# Side-chain substitutions in a minibinder against acylphosphatase

## The starting design

The starting design was a 64-residue minibinder modelled against an acylphosphatase from Methanospirillum. All structures and binding effects described here came from computation, not experiment.

Target sequence: MNTNKKKIVIRGSKVHEVGYRVFLLNCALKAGLSGFSASNQISPEYTQIINVCIEGDNDSIKDFEKEIRENWLVKALVDEISTHPYNKRVINIQDFIQLLYIEILNRALHF

Starting binder sequence: MKLSEKGGELFLPSLEYYPNIKEIRKDPNAIVLLKDKDGIIIVPASEVDIEDLEIAKDNFDKIA

Computed backbone of the complex, before any changes:
């Protein structure tokens, strides 16, 4: 089984704090990706950025890209979604689920 | 149950994405964590008033 890696960059004026990372995770699970991470970044120009790293077979990557480009988050204001080759390690999707779950629970209990 | 003035956080143990609270209320595993001076209380999302669940969903989106 051959796998590929991609980095997808989602830029917009409102892509943070709208549930996007959970949405992207669900798209990754539906597509069958074996590796997945999503992290928020703010650029110097006040553009919100989500860095998405994925790993999977070519069909899974194609399905993921289609899902994220064709489905709209109502609360989000997306300017651009770009795809790039990626050659670094991508965390296993099940491990990312555990890390995101801990993050969300920790933030929910500290509010 | 009314959470609007006590605070409460929606928690989706499966991390499944729901676009609205109508879908959340269908999930028997979806819960709201109510934190007060005595600790944390777990309430099924289906038992929370719609208005309060909307607030909790908005809060969940902010941390997700």
């Amino acid at each position: 089984m051959n796998t590929n890696k991609k980095k997808i960059v989602i830029r917009g004026s409102k892509v943070h704090e709208v549930g996007y990372r959970v949405f992207l995770l669900n798209c990754a699970l539906k597509a069958g990706l074996s590796g997945f991470s999503a992290s928020n970044q703010i650029s110097p120009e006040y553009t919100q950025i989500i860095n998405v790293c994925i790993e999977g077979d070519n069909d899974s990557i194609k399905d993921f890209e289609k899902e994220i480009r064709e489905n709209w988050l109502v609360k989000a204001l997306v300017d651009e979604i770009s795809t790039h080759p990626y050659n670094k390690r991508v965390i296993n999707i099940q491990d990312f689920i555990q890390l995101l779950y801990i993050e969300i629970l920790n933030r929910a209990l500290h509010f | 149950m009314k959470l609007s003035e006590k605070g409460g956080e929606l928690f989706l143990p499966s991390l499944e994405y729901y676009p609205n609270i109508k879908e959340i209320r269908k999930d028997p595993n979806a819960i709201v964590l109510l934190k007060d001076k005595d600790g944390i209380i777990i309430v099924p999302a289906s038992e929370v008033d719609i208005e309060d669940l909307e607030i909790a969903k908005d809060n969940f989106d902010k941390i997700a």

The binder lay across two helical stretches of the target. Its strands met target Tyr101, Ile104, Leu105, Ala108 and Leu109, while its loop residues Leu15 and Tyr17 reached the stretch from target Val22 to Asn26. Near its C-terminus, binder Asp61 hydrogen-bonded to the backbone of target Val18 and Gly19, and both Asp58 and Asp61 formed salt bridges with target Lys75.

Each design was made from, and compared with, the best so far, called the incumbent. Substitutions always refer to the binder.

## p.Phe11Tyr, p.Tyr17His and p.Leu33Ala

Phe11, in the first strand, had packed against target Tyr101, Ile104 and Leu105. Tyr17 had touched target Val22, Phe23 and Leu73, and second-strand Leu33 had met target Leu109. With these substitutions, engagement was predicted to be impaired. No reliable pose emerged. Shrinking Tyr17 and Leu33 may have removed useful nonpolar surface, but their effects were not separated.

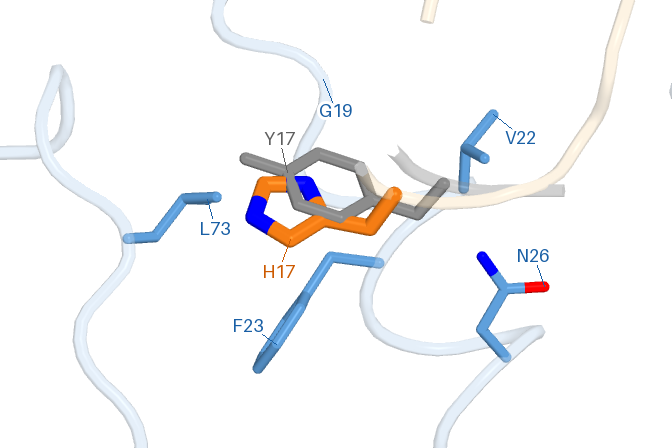
The p.Tyr17His substitution near target Val22, Phe23 and Leu73, with the old side chain gray, the new one orange and target residues blue. In every panel, a dashed line is a polar contact in that particular model; the text follows the consensus of the predictions, so the two can differ.

## p.Phe11Tyr and p.Pro13Leu

Phe11 had the same helical contacts, while its strand neighbour Pro13 only grazed target Tyr101. The pair rendered the binder more potent in the prediction, and this design became the incumbent. Leu13 now packed against target Tyr101 and Leu105, Tyr11 moved to target Ala108, and Leu15 gained target Ile97. Leucine plausibly covered the hydrophobic face better than proline, although neither substitution was tested alone.

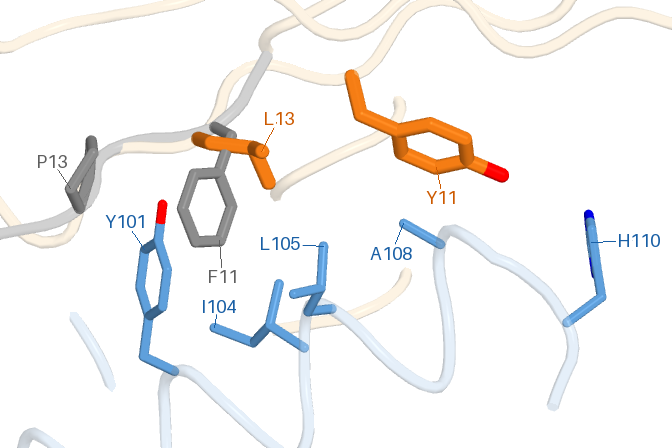
The p.Phe11Tyr and p.Pro13Leu substitutions near target Tyr101, Leu105 and Ala108, with the old binder laid onto the new pose.

## p.Leu13Met, p.Leu15Gln and p.Glu16Ala

Leu13 had rested on target Tyr101 and Leu105, and Leu15 on target Leu25, Ile97, Leu100 and Tyr101. Glu16, in the loop, had made little contact. Following these substitutions, the binder was expected to bind far less tightly, and no dependable pose was found. A polar amide in the hydrophobic site of Leu15 was one possible cause.

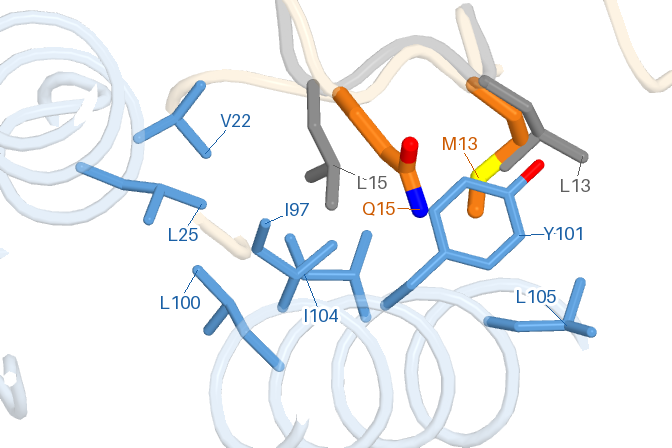
The p.Leu15Gln and p.Leu13Met substitutions near target Leu25, Leu100, Tyr101 and Leu105.

## p.Leu13Pro and p.Asp61Glu

Leu13 had covered target Tyr101 and Leu105, while Asp61, in the second helix, had engaged target Val18, Gly19 and Lys75. With both replaced, modelled engagement was severely impaired. The binder could not be placed with confidence. Restoring proline probably surrendered the leucine's packing, and the longer acid may have added to the cost.

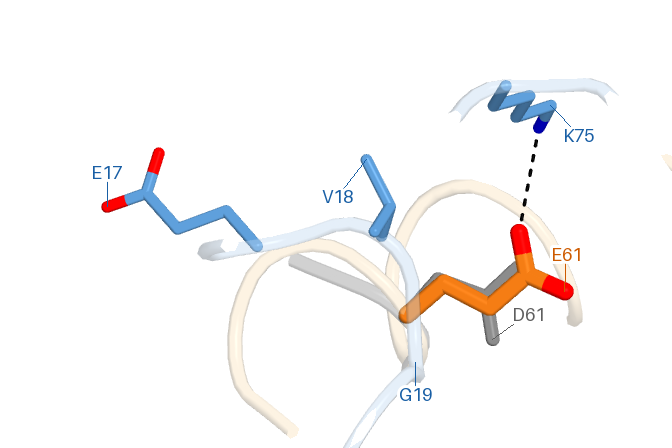
The p.Asp61Glu substitution near target Val18, Gly19 and Lys75.

## p.Leu13Val and p.Asp61Glu

The same two residues, with the same contacts, were replaced, now with valine at position 13. This pair rendered the binder less potent by prediction. Val13 and Glu61 kept their predecessors' partners, so those contacts did not explain the decline. Because the previous design also carried Glu61, the smaller loss here suggested that valine suited position 13 better than proline.

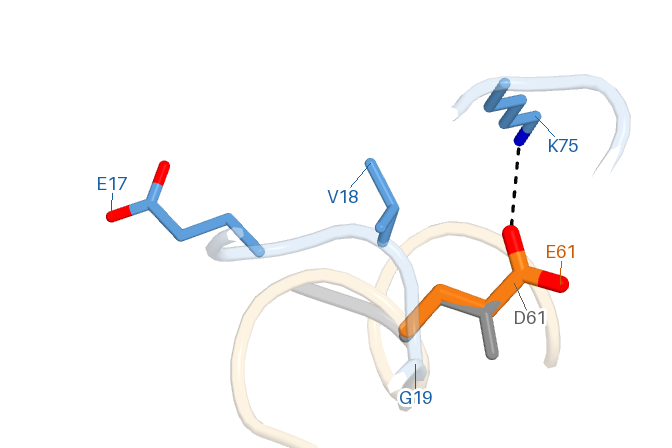
The p.Asp61Glu substitution beside target Glu17, Val18, Gly19 and Lys75.

## p.Leu15Thr

Leu15 had packed against target Leu25, Ile97, Leu100 and Tyr101, with a backbone hydrogen bond to target Asn26. Following p.Leu15Thr, the binder was expected to bind about as tightly as the incumbent, which stayed in place. Thr15 retained only target Ile97 and Tyr101. A compact side chain apparently could offset some lost packing here.

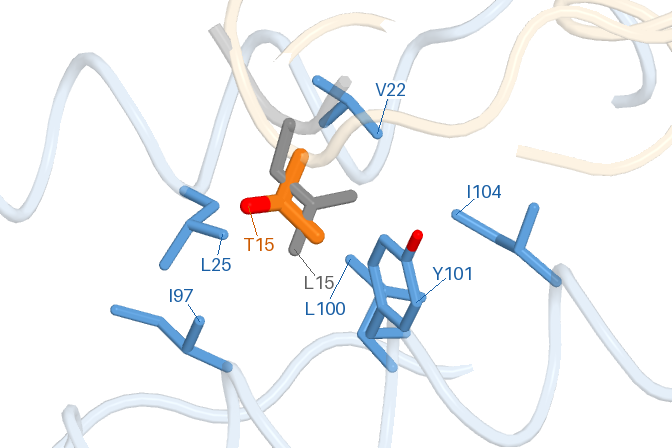
The p.Leu15Thr substitution near target Leu25, Ile97, Leu100 and Tyr101.

## p.Glu9Phe and p.Lys62Tyr

Glu9, in the first strand, had hydrogen-bonded to target His110, and Lys62, in the second helix, had brushed target Glu17 and Arg107. With these aromatic replacements, engagement was predicted to be greatly impaired. No credible pose remained. Bulky rings may have fitted poorly at these polar margins.

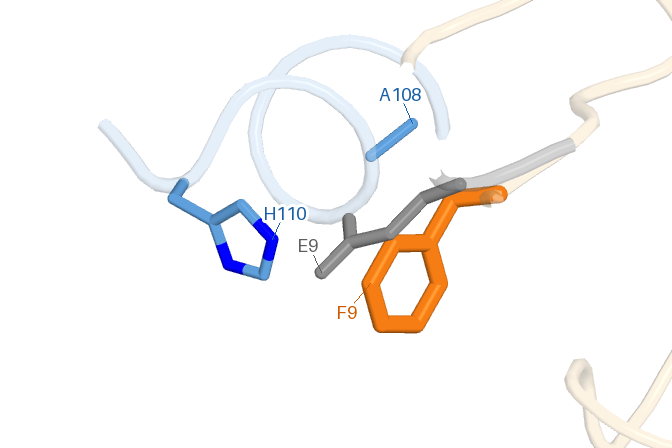
The p.Glu9Phe substitution near target Ala108 and His110, with the variant laid onto the earlier design's pose.

## p.Phe60Arg

Phe60, in the second helix, had packed against target Val22 and Ile104. The substitution rendered the binder more potent in the model, and Arg60 was carried forward. Arginine kept both partners, presumably through its aliphatic stem. Binder Ile63 and Ala64 gained backbone hydrogen bonds to target Arg21, and Ala64 also to Val22, while Asp61 lost its salt bridge and Ile63 its bond to target Arg107. A more flexible side chain may have let the C-terminus settle against the target.

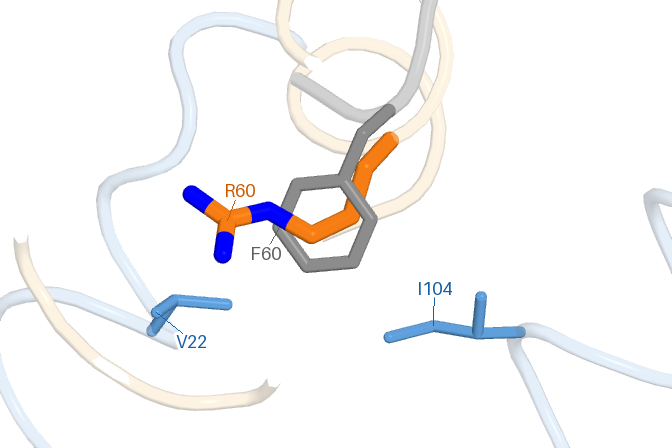
The p.Phe60Arg substitution beside target Val22 and Ile104.

## p.Leu15Val

Leu15 had occupied the site lined by target Leu25, Ile97, Leu100 and Tyr101. Following p.Leu15Val, the binder was predicted to bind more tightly, giving a new incumbent. Val15 kept target Leu25, Leu100 and Tyr101 but lost Ile97 and the backbone bond to Asn26. Valine has roughly threonine's shape without its hydroxyl, which suggested a preference for a compact, nonpolar group.

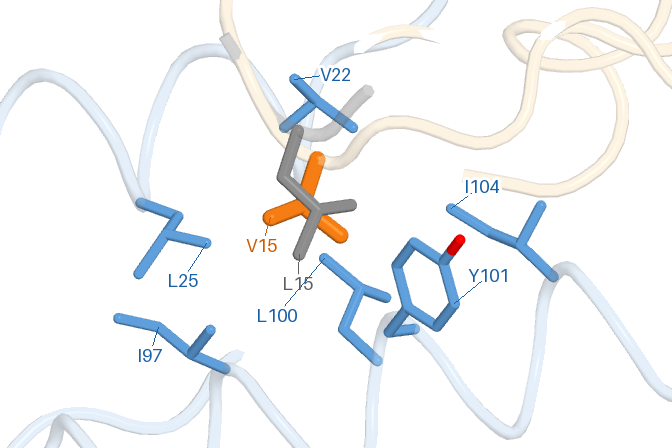
The p.Leu15Val substitution near target Leu25, Leu100 and Tyr101.

## p.Tyr11Val and p.Lys62Gln

Tyr11 had rested on target Ala108, and Lys62 had lightly touched target Glu17 and Arg107. With these substitutions, computed engagement was impaired. Val11 still reached target Ala108, and Gln62 packed against target Glu17. Either the smaller surface at position 11 or the loss of positive charge near that glutamate could have been responsible.

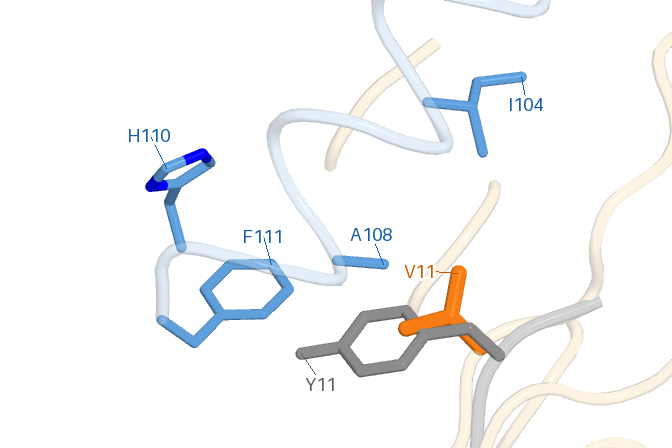
The p.Tyr11Val substitution near target Ile104, Ala108 and His110.

## p.Leu12Ala, p.Asn59Ile and p.Asp61Leu

First-strand Leu12 had grazed target Ile104, and Asn59, in the second helix, had no steady partner. Asp61 had bonded to the backbone of target Val18 and Gly19. The set rendered the binder much less potent by prediction, with no trustworthy pose. Leucine may have disturbed the backbone pairing at position 61, though the other substitutions could have affected the fold.

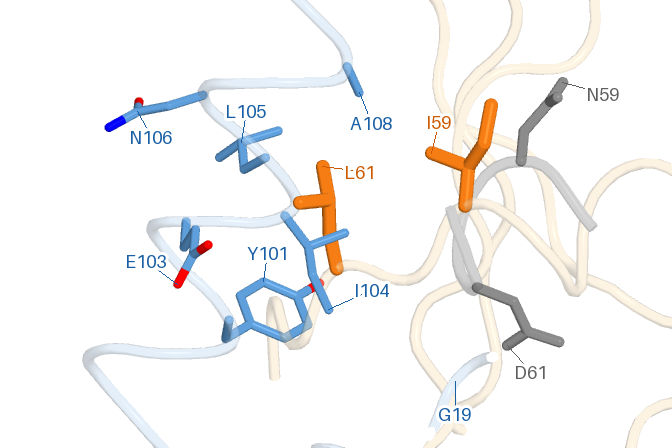
The p.Asp61Leu and p.Asn59Ile substitutions near target Gly19 and Ile104, with the variant laid onto the earlier design's pose.

## p.Val15Met

Val15 had packed against target Leu25, Leu100 and Tyr101. Following p.Val15Met, the binder was expected to bind far less tightly. Met15 added target Ile104 and restored the bond to Asn26, but binder Ala64 lost its backbone bond to target Val22. The longer chain may have crowded the site and shifted the C-terminus.

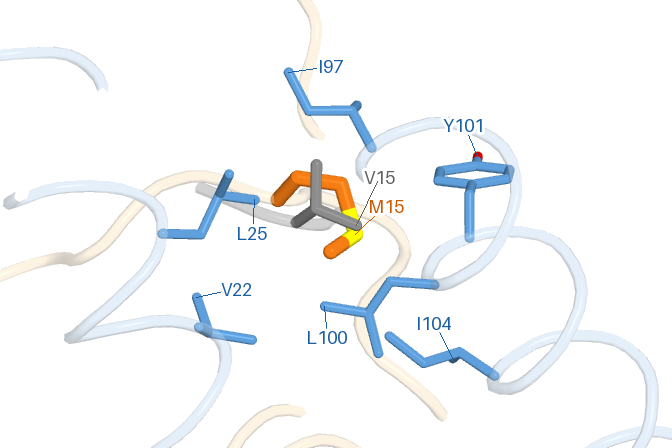
The p.Val15Met substitution near target Leu25, Leu100, Tyr101 and Ile104.

## p.Lys62Arg and p.Ile63Glu

Lys62 had made only glancing contacts, whereas Ile63 had packed against target Ile104 and Arg107 and bonded through its backbone to Arg21. With both replaced, modelled engagement was badly impaired. No convincing pose was obtained. Since arginine preserved the charge at position 62, a carboxylate in the isoleucine's nonpolar site seemed the likelier cause.

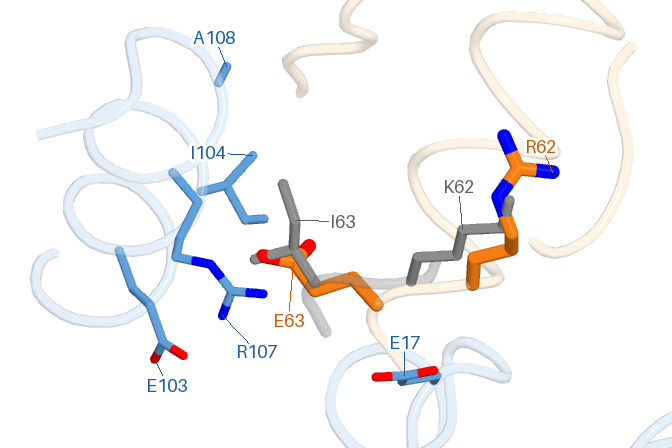
The p.Ile63Glu and p.Lys62Arg substitutions near target Glu17, Ile104 and Arg107, with the variant laid onto the earlier design's pose.

## p.Val15Phe

Val15 had sat against target Leu25, Leu100 and Tyr101. Phenylalanine rendered the binder far less potent in the prediction. The ring reached target Val22 and Ile104 but left Leu25. Elsewhere, binder Leu13 lost target Leu105, Leu33 lost target Leu109, and Ala64 lost its bond to target Val22. As with methionine, extra bulk appeared to gain local contacts while displacing others.

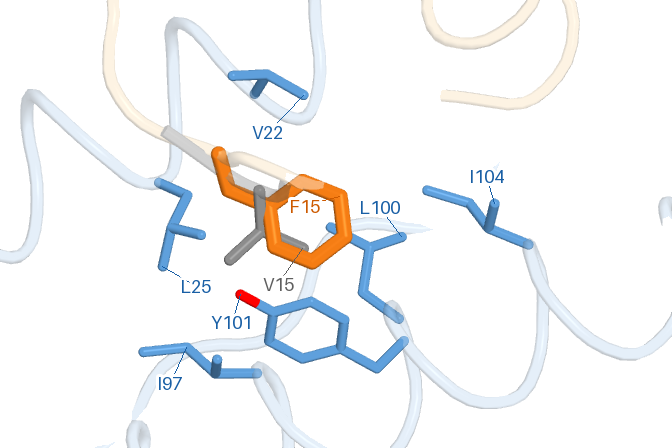
The p.Val15Phe substitution near target Val22, Leu100, Tyr101 and Ile104.

## p.Ile31Thr, p.Ile40Phe and p.Ile50Leu

Ile31, in the second strand, had skimmed target Tyr101, and Ile40, in the third, had packed against target Leu109. Helical Ile50 had no steady target contact. Following these substitutions, the binder was predicted to bind more tightly, and all were kept. Their target partners were unchanged. Phe40 may have covered target Leu109 more fully, but no design isolated its contribution.

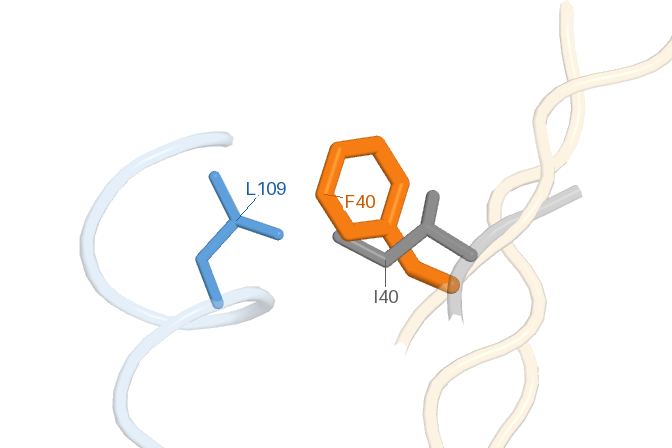
The p.Ile40Phe substitution beside target Leu109.

## p.Glu9Thr and p.Glu16Pro

Glu9 by now had no steady target contact, and Glu16 only brushed target Val22. With these substitutions, engagement was predicted to be impaired. Neither new residue gained a partner, while binder Val15 lost target Leu25 and Ala64 lost backbone bonds to target Tyr20 and Val22. Proline may have reshaped the loop, although the threonine could not be excluded as a cause.

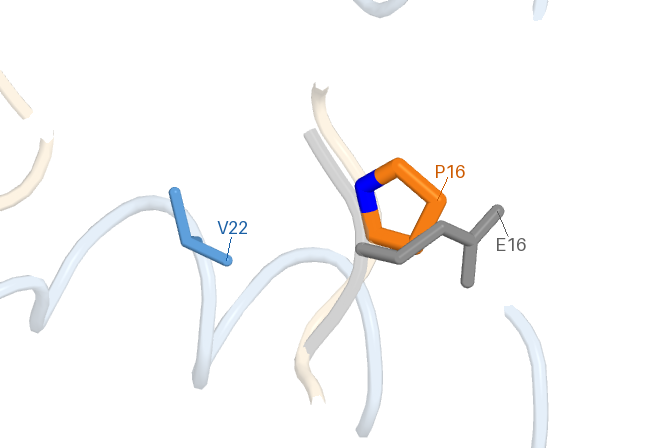
The p.Glu16Pro substitution near target Val22.

## The final design

The best design carried p.Phe11Tyr, p.Pro13Leu, p.Leu15Val, p.Ile31Thr, p.Ile40Phe, p.Ile50Leu and p.Phe60Arg. It was predicted to bind far better than the start, with a confidently modelled interface.

Final binder sequence: MKLSEKGGELYLLSVEYYPNIKEIRKDPNATVLLKDKDGFIIVPASEVDLEDLEIAKDNRDKIA

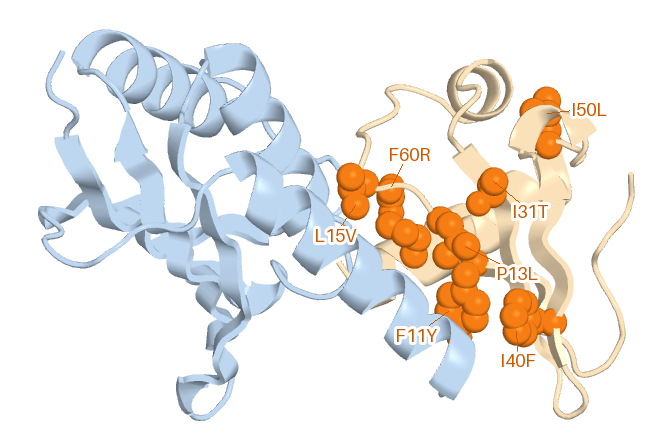
The whole final complex, with the target pale blue, the binder pale orange and side chains that differ from the start as orange spheres.

## What this target wants from a binder

The predictions favored hydrophobic coverage of the target's helices with carefully sized side chains. The clearest case was binder position 15, where valine suited target Leu25, Leu100 and Tyr101. The best design also placed Leu13 on target Tyr101 and Leu105, Tyr11 on target Ala108, Tyr17 on target Phe23 and Asn26, and Leu33, Lys35 and Phe40 around target Leu109.

At the binder's C-terminus, the predictions favored arginine over phenylalanine at position 60, against target Val22 and Ile104. Binder Asp61 and Ala64 paired with the target backbone from Val18 to Val22, Ile63 supplied nonpolar packing, and Asp58 met target Lys75.

The predictions disfavored methionine or phenylalanine at position 15. Less certainly, because these came in combinations, they disfavored proline at 13 or 16, glutamine at 15, glutamate at 63, aromatic rings at 9 and 62, and replacement of Asp61.